Designing a nanobody against a response regulator transcription factor

The target was a response regulator transcription factor from the Terrabacteria group, possibly a single domain of it.

Target sequence: MGADEYLTKPCRKDRLLARVSNILKRYEGRTNLIEGPDFLLDQQTYTLYIHNTSVVLPKNQGKLLVALLSGGDALVTTEQLCIALWGTTEYIDENALQVNLTRLKKTMSGLEMKQRIVAVRGMGYRLETGVAP

Starting nanobody, numbered sequentially along the chain: QVQLVESGGGLVQPGGSLRLSCVASGFTIRNFWMNWFRQAPGKEREFVAGVLIALDVSYYADSVKGRFTVSRDDAKNTVYLQMNSLKPEDTGVYYCKRGGGFYDGILWGQGTQVTVSS

Backbone model:
Amino acid sequence: MGADEYLTKPCRKDRLLARVSNILKRYEGRTNLIEGPDFLLDQQTYTLYIHNTSVVLPKNQGKLLVALLSGGDALVTTEQLCIALWGTTEYIDENALQVNLTRLKKTMSGLEMKQRIVAVRGMGYRLETGVAP
Amino acid sequence: QVQLVESGGGLVQPGGSLRLSCVASGFTIRNFWMNWFRQAPGKEREFVAGVLIALDVSYYADSVKGRFTVSRDDAKNTVYLQMNSLKPEDTGVYYCKRGGGFYDGILWGQGTQVTVSS
């Protein structure tokens, strides 16, 4: 069962927390589920549940988000991200990686996600969670 | 208790094969970058192979491509490293590593010794 719960009233903190709890209860026991600080990602469908809504991510954005989430707030190298997208590092176009990251950043901003993708100069990227004021 | 336990190391002749196991306890390997590293005497620890199970992708250092294969068994919460066509330069201590998570730091196993000599 992948259907969203619909809220009919303006968002409040207690209502959002109740919705997230209900989604987690429905998905209890599934191995394809990744929990973030304020969202839930179904890695099988790339369905993102956040802020009283859900969206199915484009495939490459889903892959990137899974790869970044699997590193938590630690560095995920450029090589790891390319492996997540293309399965190899033998033919890597860093511009292509940047295009995909830019699209994901735009989606994350549009959904008002609390996490942000932060570049780590010369090494890769990480998600910044629960640290910023 | 969160831990990684490697096994399967040993002494093997050049051209031989070994299969290493890394059993994880206290967390589910599917949601983490899982890697194998090795350290030869007097050298720094170097990357060997890795997997992200959630995306079904694996990746390898150039020195082991075509000879080593990483795999996993989700039911046993175990990652494997199949090492074929072993060379003396593959000698070292092989470590299993879990990448960091949201409230979990990087985790290393204790290592298992692989010795390739005639």

All structures and outcomes here were computed rather than measured, with effects on binding inferred from predicted complexes.

1. Changing G to R at position 101, in the binder's CDR3, made the modelled interface deteriorate. The glycine had only grazed target G71, G72 and D73, whereas the arginine lay against target S70. A long, charged side chain may have fitted poorly beside this target loop despite finding a contact. The starting design remained the parent sequence.

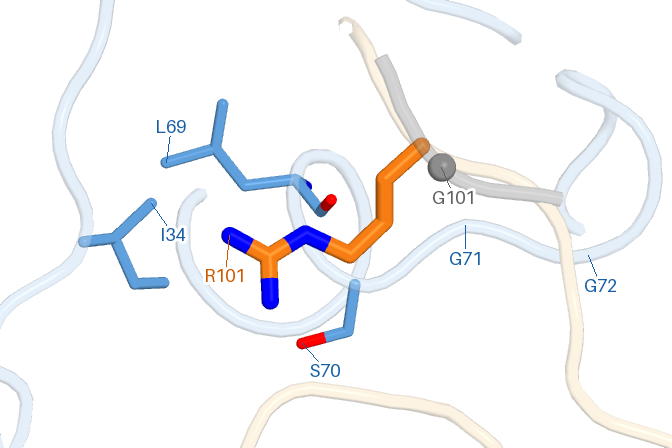
G to R at position 101, with the old side chain in gray, the new one in orange, and target I34, L69, S70, G71 and G72 in blue. These views use one predicted model apiece and draw its polar contacts as dashes; the text goes by what most predictions agree on, which may be fewer bonds.

2. With G to L at position 100, also in CDR3, the modelled interface deteriorated sharply. G100 had sat lightly against target S70, G71, G72 and A74, and the leucine variant could not be placed reliably on the target. There was probably too little room for a branched side chain, and the edit was dropped.

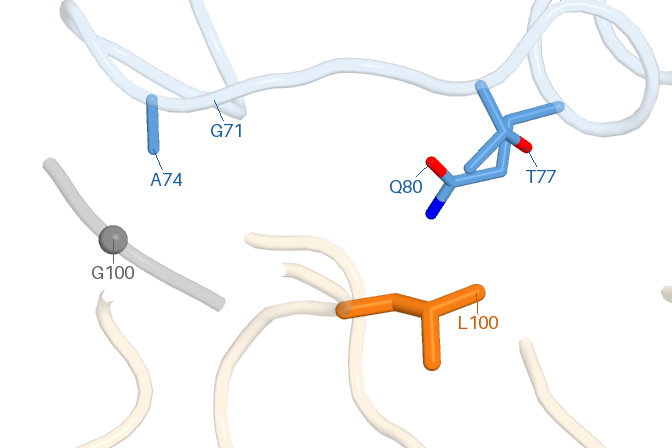
G to L at position 100, with the variant laid onto the parent's pose near target G71, A74, T77 and Q80.

3. The CDR1 edit W to I at position 33 caused a large deterioration of the modelled interface. The tryptophan had covered target A67, S70, V76 and Q80 and hydrogen-bonded to the backbone of A67. Isoleucine is hydrophobic too, but lacks both the broad ring and its NH donor, which may explain why no dependable binding pose emerged. W33 stayed.

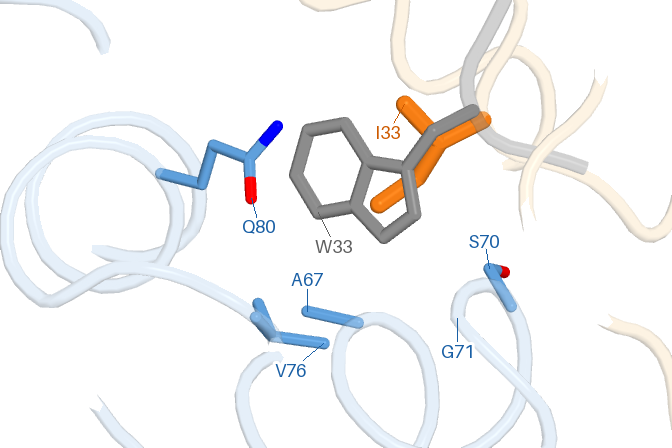
W to I at position 33, among target A67, S70, G71, V76 and Q80.

4. The modelled interface deteriorated after the edit S to L at position 58, in CDR2. Both side chains made only marginal contact with target I83, while binder N31 gained a hydrogen bond to target Q43. These contacts did not explain the decline, and the edit was not kept.

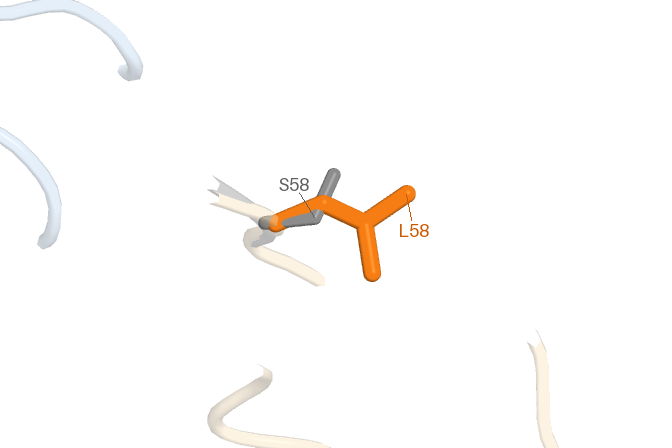
S to L at position 58, with no target residue close enough to be drawn.

5. Changing G to I at position 99, in CDR3, improved the modelled interface. The glycine had made no consistent contact, but isoleucine rested against target G71, and binder N31 gained a backbone hydrogen bond to target S70. A target glycine leaves its backbone open to close approach, so the new side chain plausibly filled empty space. Its branching may also have stiffened CDR3. This variant became the parent sequence.

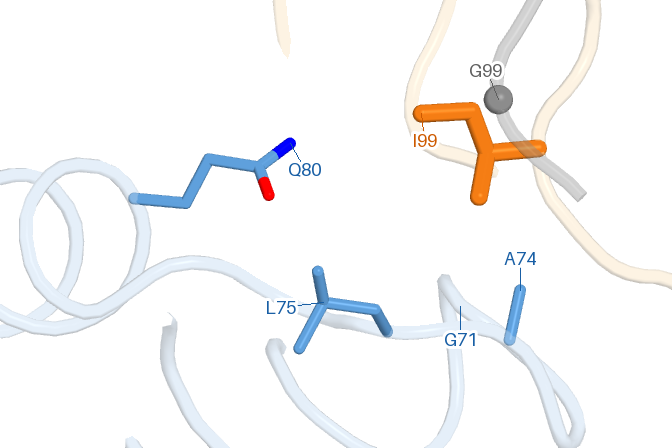
G to I at position 99, beside target G71, A74, L75 and Q80.

6. The CDR2 edit Y to W at position 59 left the modelled interface essentially unchanged. Tyrosine had contacted target Q80 and I83 and hydrogen-bonded to Q80. Tryptophan kept I83 and reached target T89 but gave up Q80, while binder I99 lost its contact with target G71. Gains and losses seemed to cancel, and the parent sequence kept Y59.

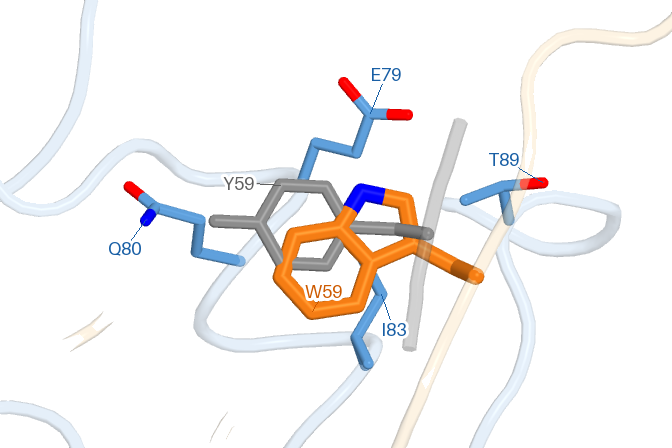
Y to W at position 59, with target E79, Q80, I83 and T89.

7. Two CDR1 edits, N to Y at position 31 and W to H at position 33, together made the modelled interface deteriorate severely. N31 had touched target I34 and formed hydrogen bonds with target L33 and S70. W33 had spanned target A67, S70, V76 and Q80, bonding to the backbones of the first two. The variant had no trustworthy pose. Added bulk at 31 or lost ring surface at 33 could have been responsible, and neither edit was retained.

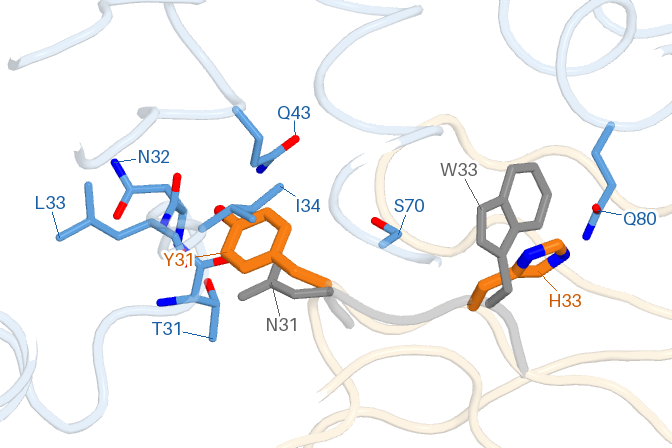
N to Y at position 31 and W to H at position 33, laid onto the parent's pose near target T31, N32, L33, I34, Q43, S70 and Q80.

8. Pairing F to N at position 32, in CDR1, with F to M at position 102, in CDR3, improved the modelled interface. Residue 32 only brushed target S70 before and after. F102 had lain against target E35, G36 and P37, whereas methionine just reached target D73, and binder I99 lost its packing against target G71. The contacts therefore offered no clear reason for the gain, and neither edit could be credited alone. Both entered the parent sequence.

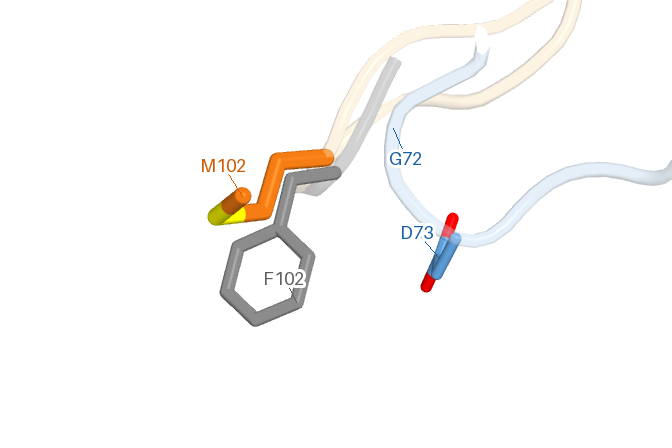
F to M at position 102, with the old binder laid onto the new pose beside target G72 and D73.

9. Combining N to Y at position 32 with M to F at position 102 brought a steep deterioration of the modelled interface. Residue 32 still made only glancing contact with target S70, while F102 settled against target L69, Q115 and L127. Binder I99, G100 and Y103 also gained contacts with target G71, G72 and E35, respectively. More contacts thus did not mean a better model, perhaps because they came from a less favorable arrangement of CDR3. The parent sequence kept N32 and M102.

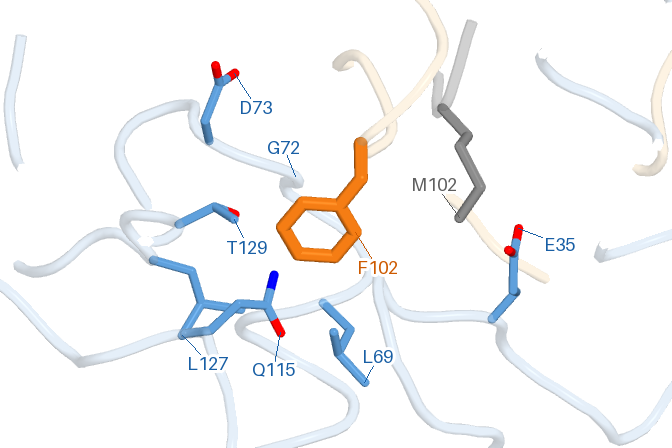
M to F at position 102, with the old binder laid onto the new pose among target E35, L69, G72, D73, Q115, L127 and T129.

10. With I to P at position 106, in CDR3, the modelled interface improved. Neither residue made steady contact with the target, so the effect appeared indirect. Binder W33 gained a backbone-to-backbone hydrogen bond with target S70, binder L55 reached target A67, and binder I99 returned to target G71. Proline restricts backbone rotation and may have held CDR3 in a shape that seated the whole binder better. The edit was carried forward.

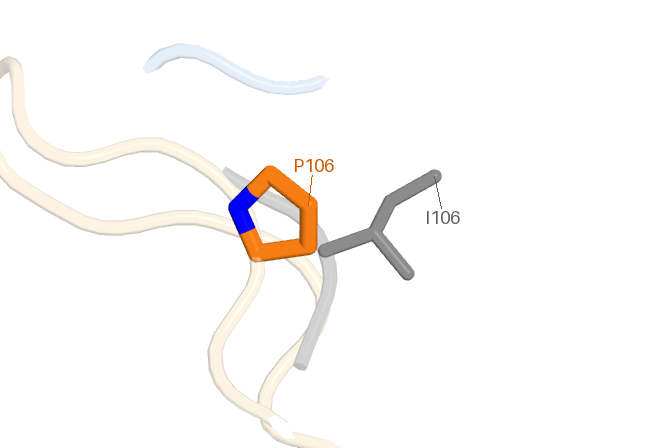
I to P at position 106, with no target residue near enough to be shown.

11. Changing G to L at position 101 made the modelled interface deteriorate greatly. In this parent sequence, G101 formed backbone hydrogen bonds with target D73. Leucine lost them and merely grazed target A74. Binder G105 also lost its bond to D73, and binder L55 and I99 lost contact with target A67 and A74, respectively. The side chain probably disturbed the close approach of the two loops, and the edit was discarded.

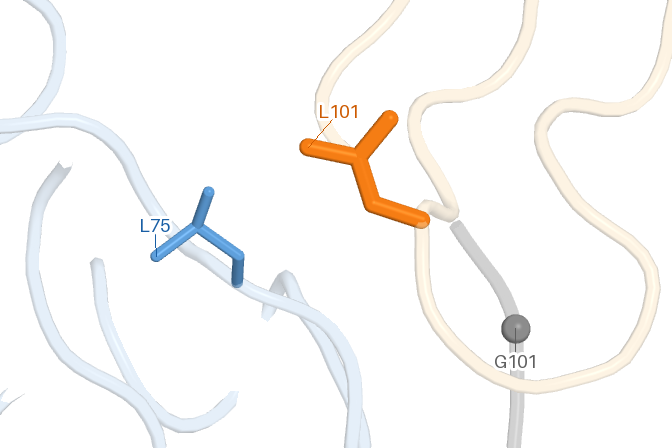
G to L at position 101, with the old binder laid onto the new pose near target L75.

12. On its own, W to H at position 33 produced a large deterioration of the modelled interface. No reliable pose was found. Histidine is aromatic and can donate a hydrogen bond, but its small ring probably could not span target A67, S70, V76 and Q80. Together with the isoleucine result, this suggested that the site needed the full tryptophan ring system, which was retained.

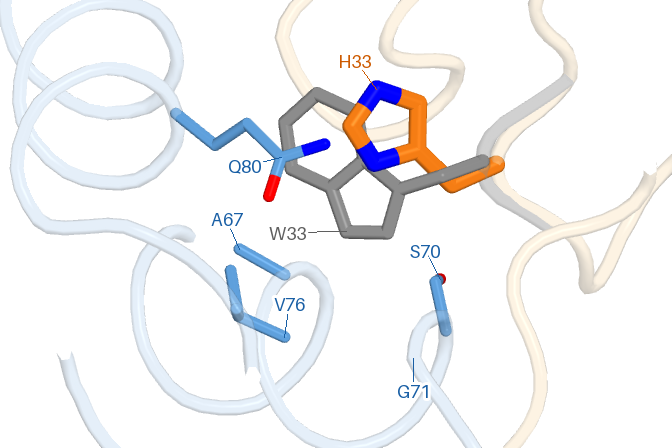
W to H at position 33, laid onto the parent's pose among target A67, S70, G71, V76 and Q80.

13. After the CDR2 edit L to F at position 55, the modelled interface deteriorated markedly. Leucine had fitted against K63, V66, A67 and A84 on the target's helices, and phenylalanine kept all but A67. Binder L52 also came away from target S70, and binder G105 lost its hydrogen bond to target D73. The larger, flat ring may have shifted the binder, suggesting that shape mattered as well as hydrophobicity. L55 was kept.

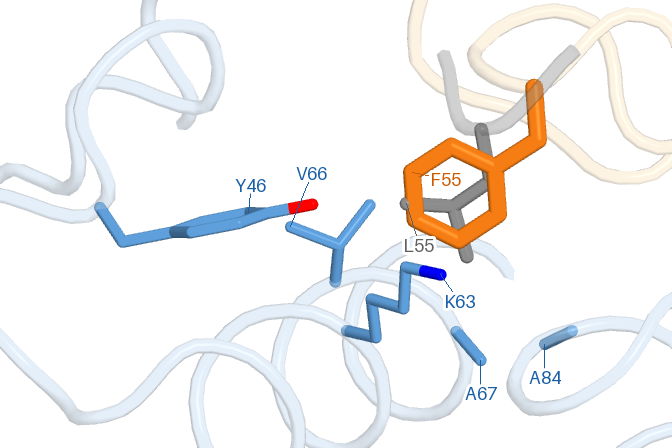
L to F at position 55, with target Y46, K63, V66, A67 and A84.

14. The edit L to G at position 52, in CDR2, led the modelled interface to deteriorate sharply. Leucine had rested on target A67 and S70, both also contacted by binder W33, and without it the binder's placement was uncertain. Glycine probably left a gap beside the tryptophan and may have loosened CDR2. The parent sequence was unchanged.

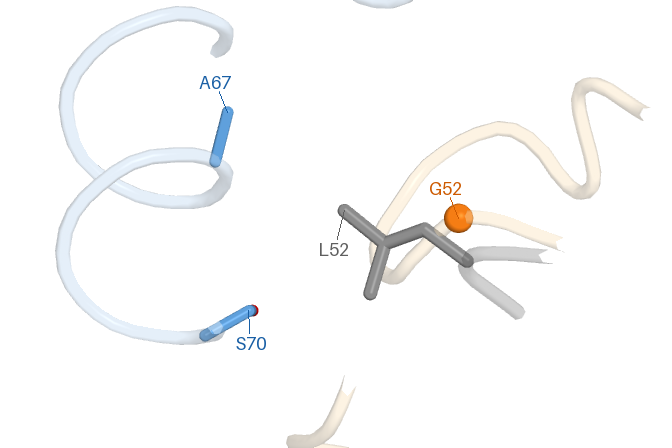
L to G at position 52, laid onto the parent's pose beside target A67 and S70.

15. When W to I at position 33 was combined with Y to S at position 59, the modelled interface deteriorated severely. The edits removed the ring over target A67, S70, V76 and Q80 and the ring against target I83, and no convincing pose remained. Isoleucine at 33 had been very damaging alone in an earlier parent sequence, so this variant said little about serine at 59. Both edits were dropped.

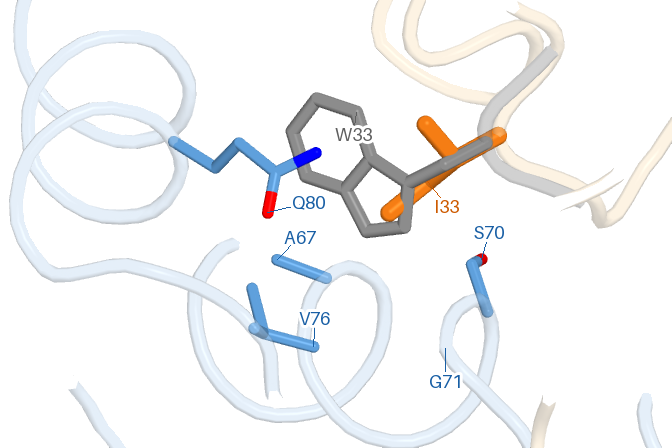
W to I at position 33, laid onto the parent's pose near target A67, S70, G71, V76 and Q80.

16. Made alone, N to Y at position 32 caused the modelled interface to deteriorate steeply. Either residue only skimmed target S70, but with tyrosine, binder L55 lost target A67, binder I99 lost target A74, and binder G101 lost its backbone pairing with target D73. A bulky ring here may have displaced neighboring binder loops, a reading consistent with variants 8 and 9. N32 stayed.

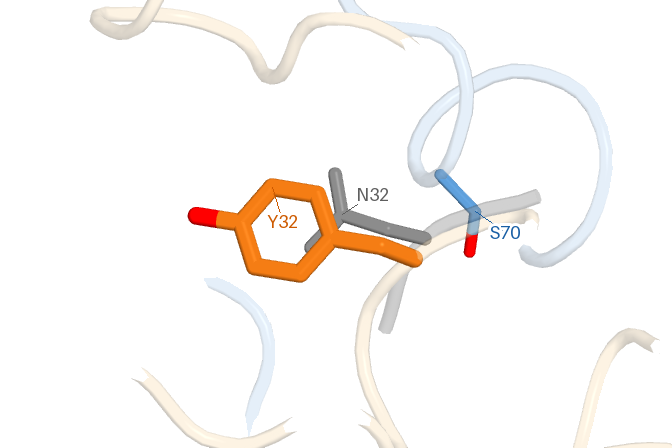
N to Y at position 32, next to target S70.

17. With G to S at position 101, the modelled interface deteriorated. Serine made only faint contact with target G71, G72 and D73, and the backbone hydrogen bonds from binder positions 101 and 105 to D73 disappeared, although binder M102 gained packing against target G36 and P37. Since arginine, leucine and even the small serine all fared worse, this position probably needed glycine's backbone freedom or its lack of a side chain. The edit was not adopted.

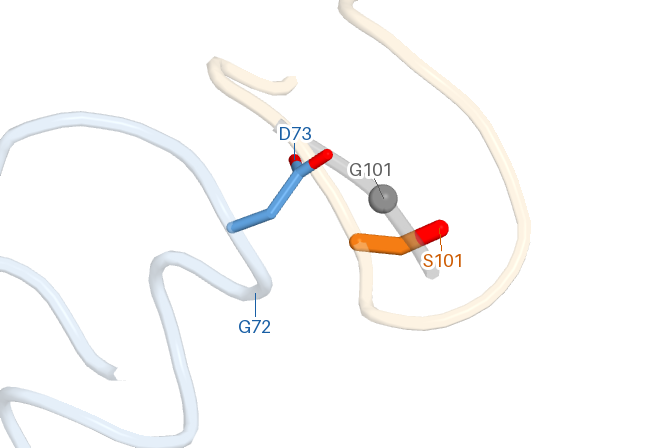
G to S at position 101, beside target G72 and D73.

The best design overall was variant 10, whose modelled interface was confidently predicted and greatly improved over the start. It carried F to N at position 32, G to I at position 99, F to M at position 102 and I to P at position 106.

Final sequence: QVQLVESGGGLVQPGGSLRLSCVASGFTIRNNWMNWFRQAPGKEREFVAGVLIALDVSYYADSVKGRFTVSRDDAKNTVYLQMNSLKPEDTGVYYCKRIGGMYDGPLWGQGTQVTVSS

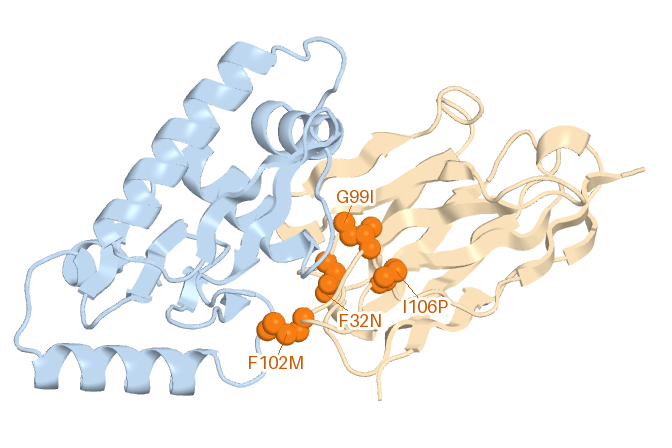
The whole final complex, with the target in pale blue, the binder in pale orange and the side chains that differ from the start as orange spheres.

Against the target's helices, the predictions favored a closely fitted hydrophobic surface. Binder W33 supplied a broad ring and hydrogen bonds around target A67 and S70, supported by leucines at binder positions 52 and 55. Binder V57 and Y59 covered target I83, and tryptophan served about equally well at 59. At the edge, binder N31 hydrogen-bonded to target Q43 and S70.

Against the target loop from G71 to A74, the predictions favored isoleucine at binder position 99 and glycines at 100 and 101, with the backbone of binder G101, D104 and G105 bonding to target D73. They also favored proline at 106 and the small, polar asparagine at 32, apparently through loop shape, whereas methionine at 102 was never tested alone. They disfavored smaller residues at 33 or 52, aromatic rings at 32 or 55, leucine at 58, and every side chain tried at 100 or 101.